Substitutions in a nanobody against a YCII-related protein

The starting design is a 119-residue nanobody directed at a YCII-related domain-containing protein from Pseudomonadota. All structures and binding outcomes here are computational predictions, and none comes from an assay.

Target sequence: MAQLKKFEAAVYNEEVRACLAIGETHKGVGEEWAEVHYVELLARNLDDAKAMAARRFPASKGFVIREVEEMKEFL

Starting nanobody sequence: QVQLQESGGGLVQAGGSLRLSCAASGITGSGYRMAWYRQTPGKQRERIAIIYSLGSTSYVDSVKGRFTISRDDAKNTMYLQMNSLIPEDTAVYYCNLKGEVNGEFKEFWGRGTQVTVSS

This is the structural model for those sequences.
């Protein structure tokens, strides 16, 4: 139960992208979010990682989570 | 096309240090994340350090406190400072980049650089 795994999520903000496209600054979210950024998540499984990502990067604030994948230690 | 070129490998005595570099070409922006892997013959390739575009880093336990990953976004170059090297660190070290290229998520690999730690 307490065994945590590492996941990464690819995230950007569509409202920031829209602002940048017309030369404007988004008031609530930094301009760095016009690019996709990867963030690390610690969770028990993929479903928990997806829920964690959605809470941290809510769609209501314009965030889009492109993917969430487990980061395997060995290939 | 994106290409990754590792450098800085070589032969070093135990207790010594090396600095690896990985230069990325053919990529735009800085929204990609990079990682170092290493592999010995007959074993699986192991992710040992990762650095995200927003600055956070992660390491496996075997290298924590000895290795430091960093990046210079102006040069699209990642580094691995390797201190207090031990013979068990002997491996081919590979650069890895993951990012969005032309709307698709892609993963790229370098050819690797050999690190050999002698006792």
């Amino acid at each position: 139960m307490a065994q945590l795994k590492k996941f990464e999520a690819a995230v950007y903000n569509e409202e920031v992208r829209a602002c940048l496209a017309i030369g404007e600054t988004h008031k609530g979210v930094g301009e760095e979010w016009a690019e996709v950024h990867y963030v690390e998540l610690l969770a028990r499984n993929l479903d928990d990682a997806k829920a964690m990502a959605a809470r941290r990067f809510p769609a209501s604030k314009g965030f889009v989570i492109r993917e969430v994948e487990e980061m395997k230690e060995f290939l | 096309q994106v290409q990754l070129q590792e450098s800085g490998g070589g032969l070093v005595q135990a207790g010594g240090s090396l600095r690896l570099s990985c230069a990325a070409s053919g990529i735009t922006g800085s929204g990609y994340r990079m990682a170092w892997y290493r592999q010995t013959p007959g074993k699986q390739r192991e992710r040992i350090a990762i650095i995200y575009s927003l600055g956070s880093t992660s390491y496996v336990d075997s290298v924590k406190g000895r290795f430091t990953i960093s990046r210079d976004d102006a040069k699209n170059t990642m580094y691995l400072q390797m201190n207090s090297l031990i013979p068990e660190d002997t491996a081919v070290y590979y650069c890895n980049l993951k990012g969005e290229v032309n709307g698709e998520f892609k993963e790229f690999w370098g050819r690797g650089t050999q690190v050999t730690v002698s006792s």

Residues are numbered sequentially along each chain, without an antibody numbering scheme. The binder's three loops, CDR1 to CDR3, lie over the target's strands around Glu8 and Tyr38 and reach the neighboring loop and helices. Its framework residues Tyr37, Gln44 to Arg47 and Trp109 hold the target's tail, Met71 to Leu75. Each step alters the reference, the best design so far, and every substitution is in the binder.

Step 1. The substitution p.Glu100Arg reverses a CDR3 charge that forms salt bridges with target Arg17 and Arg66. The predicted result is a large setback. Both bridges disappear, the new arginine sits near Arg17, and binder Gly103 loses its backbone hydrogen bond to Arg66. Repulsion in place of attraction probably outweighs a hydrogen bond gained between binder Tyr52 and target Glu8.

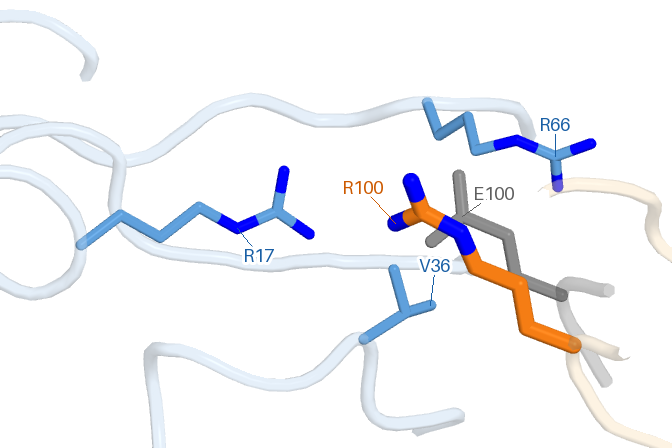
Close-up of p.Glu100Arg with target Arg17, Val36 and Arg66, showing the old side chain in gray, the new one in orange and target residues in blue. Each close-up shows one of several predicted models, with close polar atoms joined by dashes; the text follows the consensus of the predictions, so the two can differ.

Step 2. In CDR1, p.Gly31Val adds a branched side chain where glycine's backbone hydrogen-bonds to Glu35 in a target loop. In predicted binding, this makes the binder inferior to the reference. Valine rests against target Glu35, Val36 and His37, but the hydrogen bond is gone. The contacts do not settle the cause, though branching close to the backbone may fit this spot poorly.

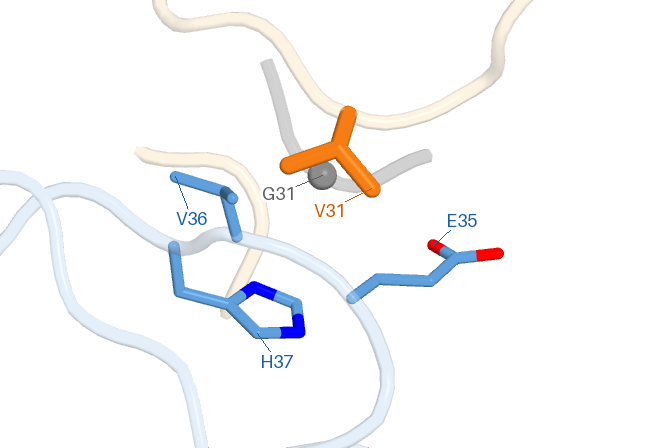
Close-up of p.Gly31Val with target Glu35, Val36 and His37.

Step 3. This step combines p.Gly31Asp, p.Arg33Lys and p.Leu54Val. In the reference, Gly31 bonds to target Glu35, CDR1 Arg33 pairs with Glu8 and lies against Tyr38, and CDR2 Leu54 meets Glu32, Trp33 and His37. The combination is predicted to strongly disfavor complex formation. The binder shifts: Asp31 bonds to the target's Val36 backbone and Lys33 bridges Glu8 and Glu69, but Val54 makes no steady contact. Binder Tyr37 and Gln44 also release the target's tail. Lost nonpolar contact may explain the decline, although no single substitution can be blamed.

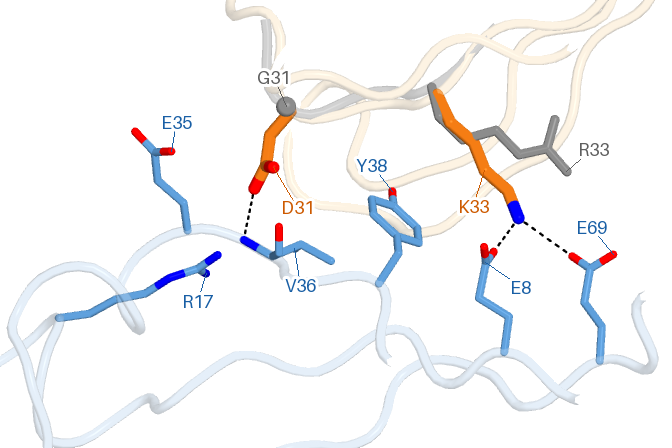
Close-up of p.Gly31Asp and p.Arg33Lys with target Glu8, Arg17, Glu35, Val36, Tyr38 and Glu69, the old binder laid onto the new pose.

Step 4. The substitution p.Tyr52Leu removes a CDR2 ring that lies against target Tyr38 and Glu40 and hydrogen-bonds to the latter. Afterward, the binder is expected to bind far more loosely. No reliable placement emerges, so new contacts cannot be read. Leucine lacks both the flat ring and the hydroxyl, which presumably suit this mixed aromatic and acidic surface.

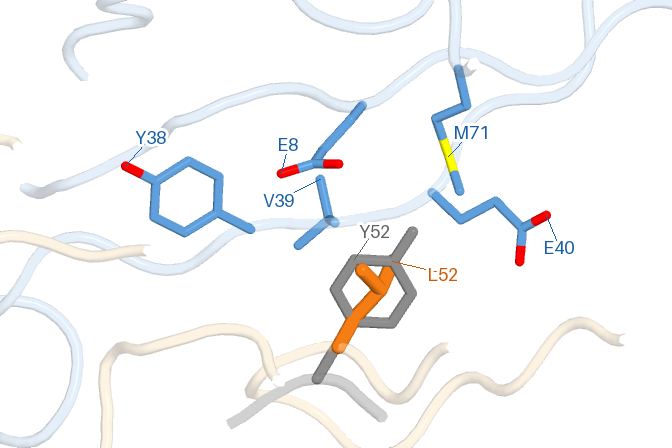
Close-up of p.Tyr52Leu with target Glu8, Tyr38, Val39, Glu40 and Met71.

Step 5. With p.Arg33Phe, an aromatic ring replaces the arginine that bridges to target Glu8 and leans on Tyr38. In summary, the prediction is a major setback. The variant has no dependable docking arrangement. Phenylalanine could in principle stack with a tyrosine, but it offers the acidic Glu8 no partner, a likely cost.

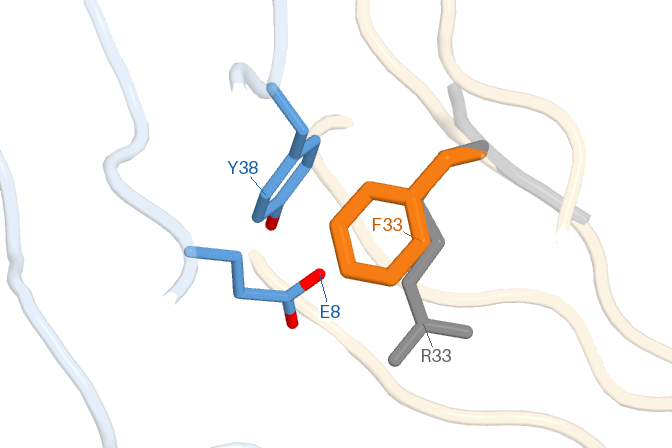
Close-up of p.Arg33Phe with target Glu8 and Tyr38, the variant laid onto the earlier design's pose.

Step 6. The substitutions p.Ser53Lys, p.Leu54Asp and p.Lys98Glu arrive together. CDR2 Ser53 hydrogen-bonds to target His37, Leu54 touches Glu32, Trp33 and His37, and CDR3 Lys98 bridges Glu8 and Glu69 while contacting Tyr38. As modelled, the variant binds the target far worse than the reference does. Its position on the target is unresolved. Two new acids replace residues that faced target glutamates, so repulsion is plausible, but the three effects cannot be separated.

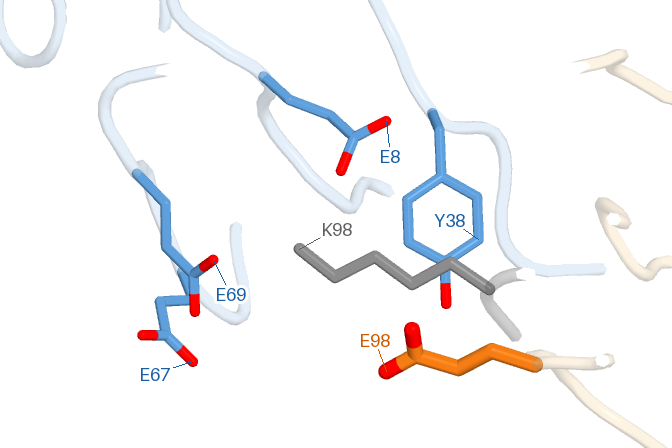
Close-up of p.Lys98Glu with target Glu8, Tyr38, Glu67 and Glu69.

Step 7. Here the substitutions are p.Ser30Ile, p.Gly31Ser and p.Leu54Phe. CDR1 Ser30 hydrogen-bonds to target Glu35 through both backbone and side chain, Gly31 adds a backbone bond to it, and Leu54 lies by Glu32, Trp33 and His37. Relative to the reference, the set seems to disfavor the modelled complex heavily. Ile30 only grazes Glu35, Ser31 touches it and bonds to the Val36 backbone, and Phe54 meets Glu32 and His37 but misses Trp33. Binder Tyr52 also loses target Glu40, and Ser53 loses His37. The depleted hydrogen bonding may be responsible, without singling out any substitution.

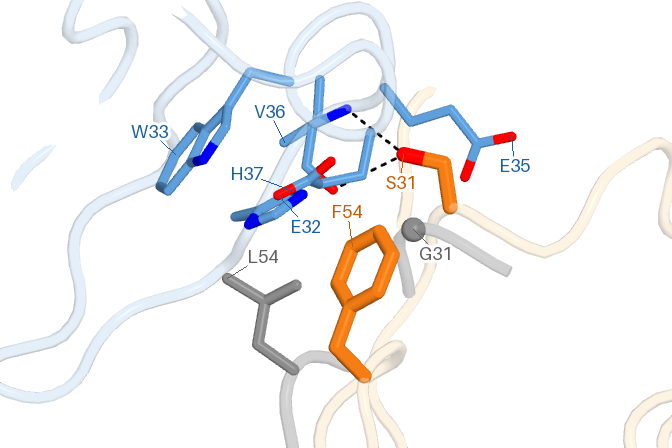
Close-up of p.Leu54Phe and p.Gly31Ser with target Glu32, Trp33, Glu35, Val36 and His37.

Step 8. The substitution p.Gly31Pro puts a rigid ring at the position whose backbone bonds to target Glu35. The binder is predicted to bind about as before, so the reference stays. Proline gives up that bond but nestles against Glu35 and His37, and binder Lys98 gains a salt bridge to target Glu67. The bond thus appears replaceable, and valine's penalty in step 2 may reflect its shape.

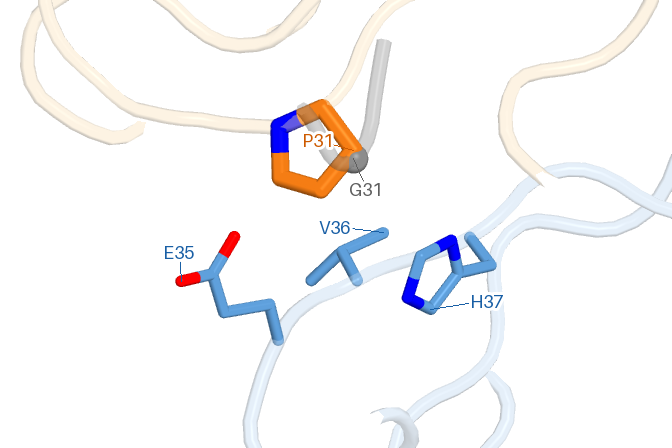
Close-up of p.Gly31Pro with target Glu35, Val36 and His37.

Step 9. In CDR2, p.Ser58Val removes a hydroxyl that hydrogen-bonds to Lys6 on a target strand. The computed outcome is a setback. Valine merely brushes Lys6 and Glu40, and binder Tyr52 loses its hydrogen bond to Glu40, although Glu100 gains contact with target Val36. A small polar residue probably suits this charged patch better than a nonpolar one.

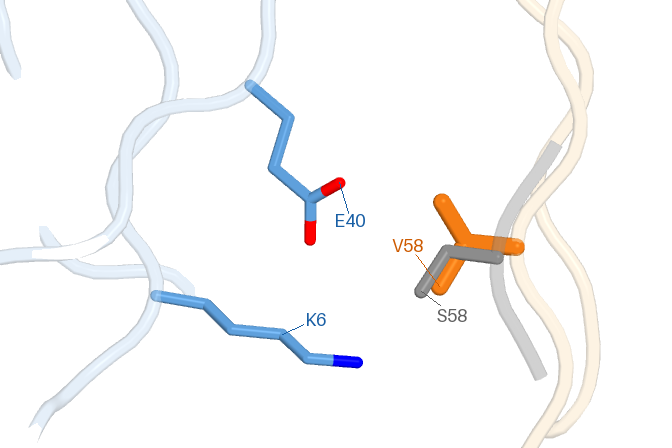
Close-up of p.Ser58Val with target Lys6 and Glu40.

Step 10. This step joins p.Gly29Asp, p.Gly31Thr and p.Ser58Ile. CDR1 Gly29 lies at the fringe of target Glu35, Gly31 bonds to that residue, and Ser58 bonds to Lys6. For binding the target, the variant is predicted to be far inferior to the reference. No trustworthy complex results. An acid near Glu35 could contribute, as could branched side chains at two positions where valine fares poorly.

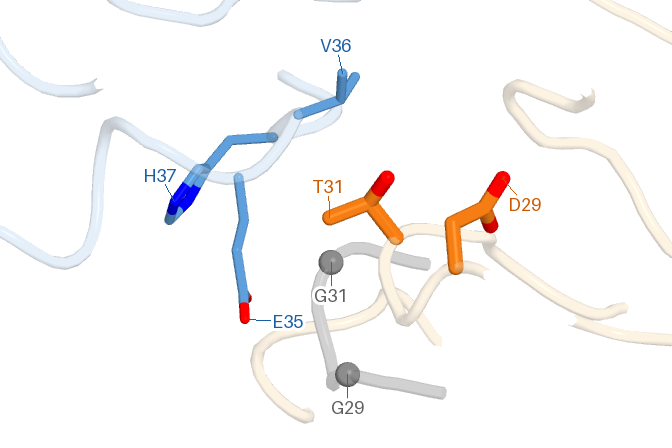
Close-up of p.Gly31Thr and p.Gly29Asp with target Glu35, Val36 and His37.

Step 11. The substitution p.Arg33His places a polar ring where arginine engages target Glu8 and Tyr38. Compared with the reference, it is expected to disfavor complex formation sharply. The binder finds no well-defined seat. Histidine is shorter than arginine and mostly uncharged at neutral pH, so this result and step 5 suggest that the site needs a positive charge with a long reach.

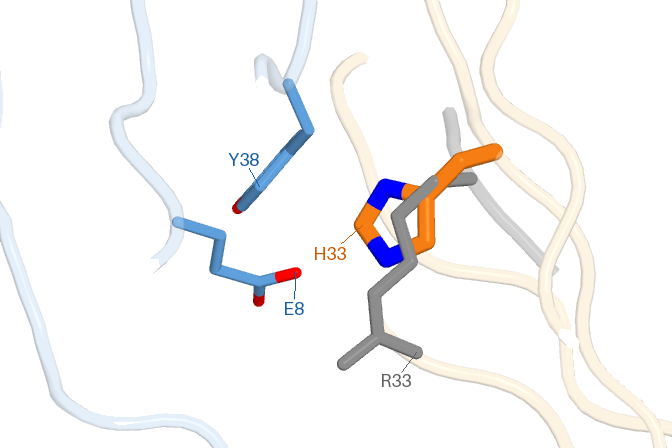
Close-up of p.Arg33His with target Glu8 and Tyr38.

Step 12. Three small residues grow in p.Gly29Asn, p.Ser58Lys and p.Gly103Trp. Gly29 skims target Glu35, Ser58 bonds to Lys6, and the backbone of CDR3 Gly103 bonds to Arg66. After these substitutions, predicted binding is much looser. The docking is too uncertain to reveal contacts. Lys58 might repel target Lys6, and tryptophan might distort CDR3, but neither effect is isolated.

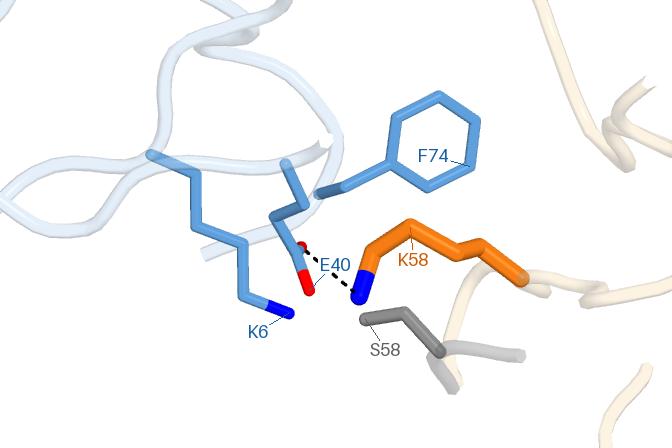
Close-up of p.Ser58Lys with target Lys6, Glu40 and Phe74.

Step 13. The substitutions are p.Gly29Ser, p.Leu54Phe and p.Gly99Ala. Gly29 and CDR3 Gly99 make only glancing contact with target Glu35 and Tyr38, respectively, while Leu54 sits against Glu32, Trp33 and His37. Overall, the prediction is an improvement, and the variant becomes the reference. Ser29 and Ala99 remain peripheral, and Phe54 reaches all three of leucine's partners. Binder Arg33 and Tyr52 now press against target Glu8, with Tyr52 also hydrogen-bonding to it, while Phe105 leaves target Tyr38. A broader ring and stiffer loops may both help. The credit belongs to the set, especially since Phe54 also appears in step 7.

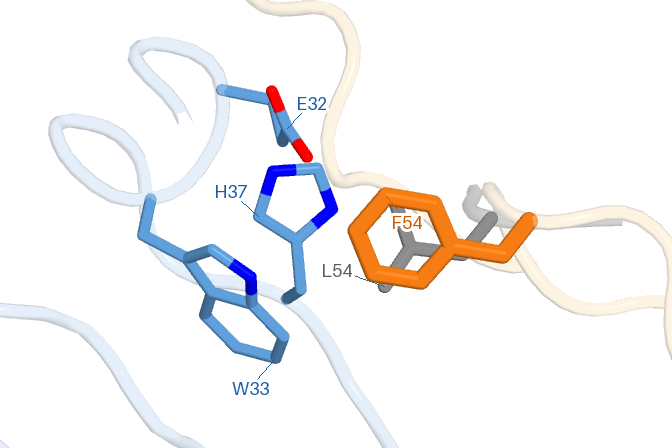
Close-up of p.Leu54Phe with target Glu32, Trp33 and His37.

Step 14. In the new reference, p.Phe105Leu trims a CDR3 side chain that lies against Ala10, Arg66 and Glu67 on the target's strands. In terms of predicted binding, this makes the binder superior, and the substitution is carried forward. Leucine touches the same three residues, so the contacts do not explain the gain. A smaller, more flexible nonpolar group may simply fit more comfortably.

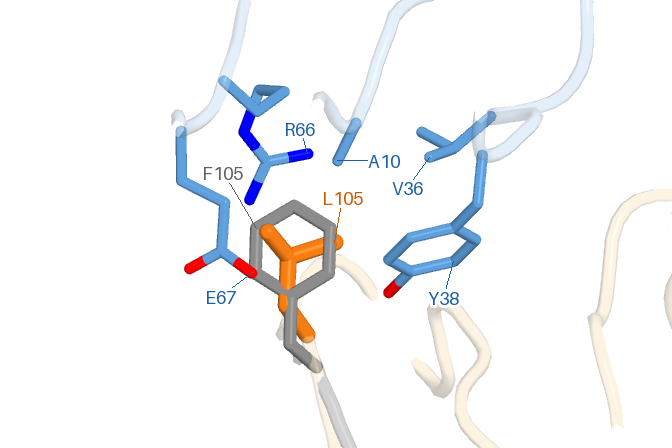
Close-up of p.Phe105Leu with target Ala10, Val36, Tyr38, Arg66 and Glu67.

Step 15. This step combines p.Ser29Val, p.Gly103Ala and p.Leu105Trp. Ser29 is in faint contact with target Glu35, Gly103 bonds to Arg66 through its backbone, and Leu105 meets Ala10, Arg66 and Glu67. Against the reference, the combination seems to greatly disfavor the predicted complex. No binding mode stands out. Tryptophan may crowd a site that prefers leucine to phenylalanine, or CDR3 may need glycine's flexibility, and a role for Val29 cannot be excluded.

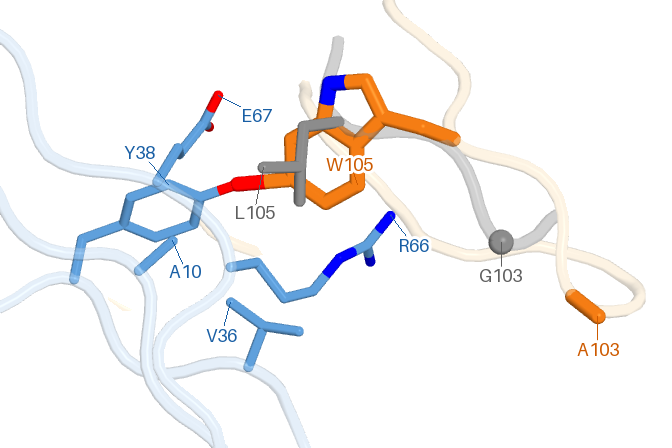
Close-up of p.Leu105Trp and p.Gly103Ala with target Ala10, Val36, Tyr38, Arg66 and Glu67.

Step 16. The substitution p.Glu100Leu neutralizes the residue that bridges target Arg17 and Arg66 and, in this reference, also touches Val36. The binder is then expected to bind more loosely. Leucine keeps only the Val36 contact, while binder Tyr52 loses target Glu8 and Leu105 loses Arg66. Removing the charge costs less than reversing it does in step 1, albeit in a different reference, which points to the value of an acid here.

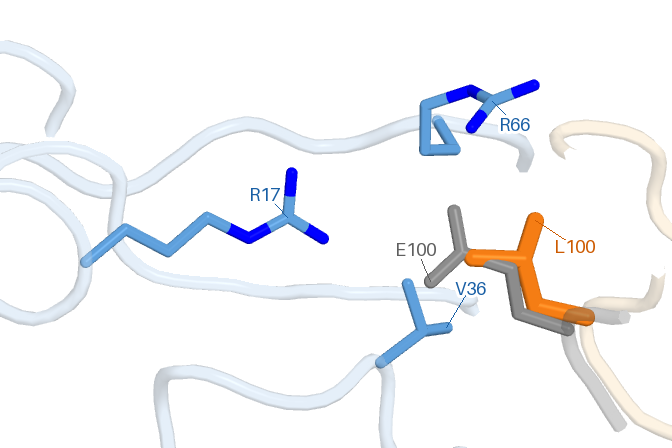
Close-up of p.Glu100Leu with target Arg17, Val36 and Arg66.

The best design overall comes from step 14 and carries p.Gly29Ser, p.Leu54Phe, p.Gly99Ala and p.Phe105Leu. It is predicted to bind far better than the starting design, with a confidently modelled interface.

Final nanobody sequence: QVQLQESGGGLVQAGGSLRLSCAASGITSSGYRMAWYRQTPGKQRERIAIIYSFGSTSYVDSVKGRFTISRDDAKNTMYLQMNSLIPEDTAVYYCNLKAEVNGELKEFWGRGTQVTVSS

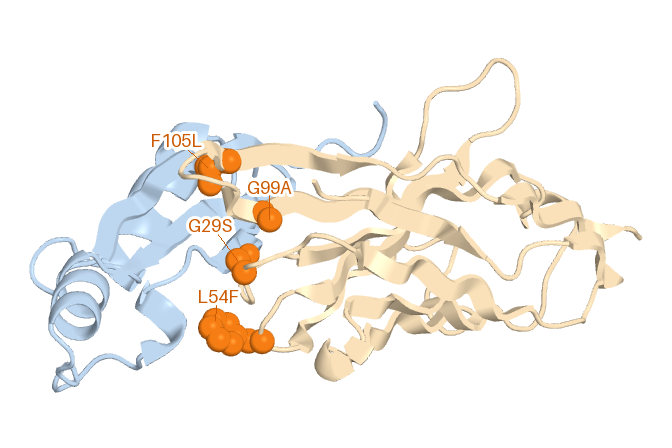
The whole final complex, with the target in pale blue, the binder in pale orange and the side chains that differ from the start as orange spheres.

For this target, the predictions favor matched charges. Binder position 33 needs a long positive side chain for target Glu8, and position 100 an acid for Arg17 and Arg66. Binder Lys98 pairs with target Glu8 and Glu69, though it is never varied alone. The models also favor binder Tyr52, whose ring and hydroxyl serve target Tyr38, Glu8 and Glu40, and small polar Ser58 beside Lys6 and Glu40.

Among nonpolar contacts, they prefer leucine at binder position 105 and accommodate phenylalanine at 54, against target Glu32, Trp33 and His37. Position 31 accepts glycine or proline. Binder Ser30, Ser53 and Gly103 supply hydrogen bonds to target Glu35, His37 and Arg66 and seem worth keeping, although they change only in combinations. The framework's hold on the target's tail persists but is not directly tested.

The predictions argue against reversing or removing the charge at binder position 100, rings in place of Arg33, leucine in place of Tyr52, and valine at 31 or 58. More tentatively, they discourage acids facing the target's glutamates and added bulk at binder positions 103 and 105.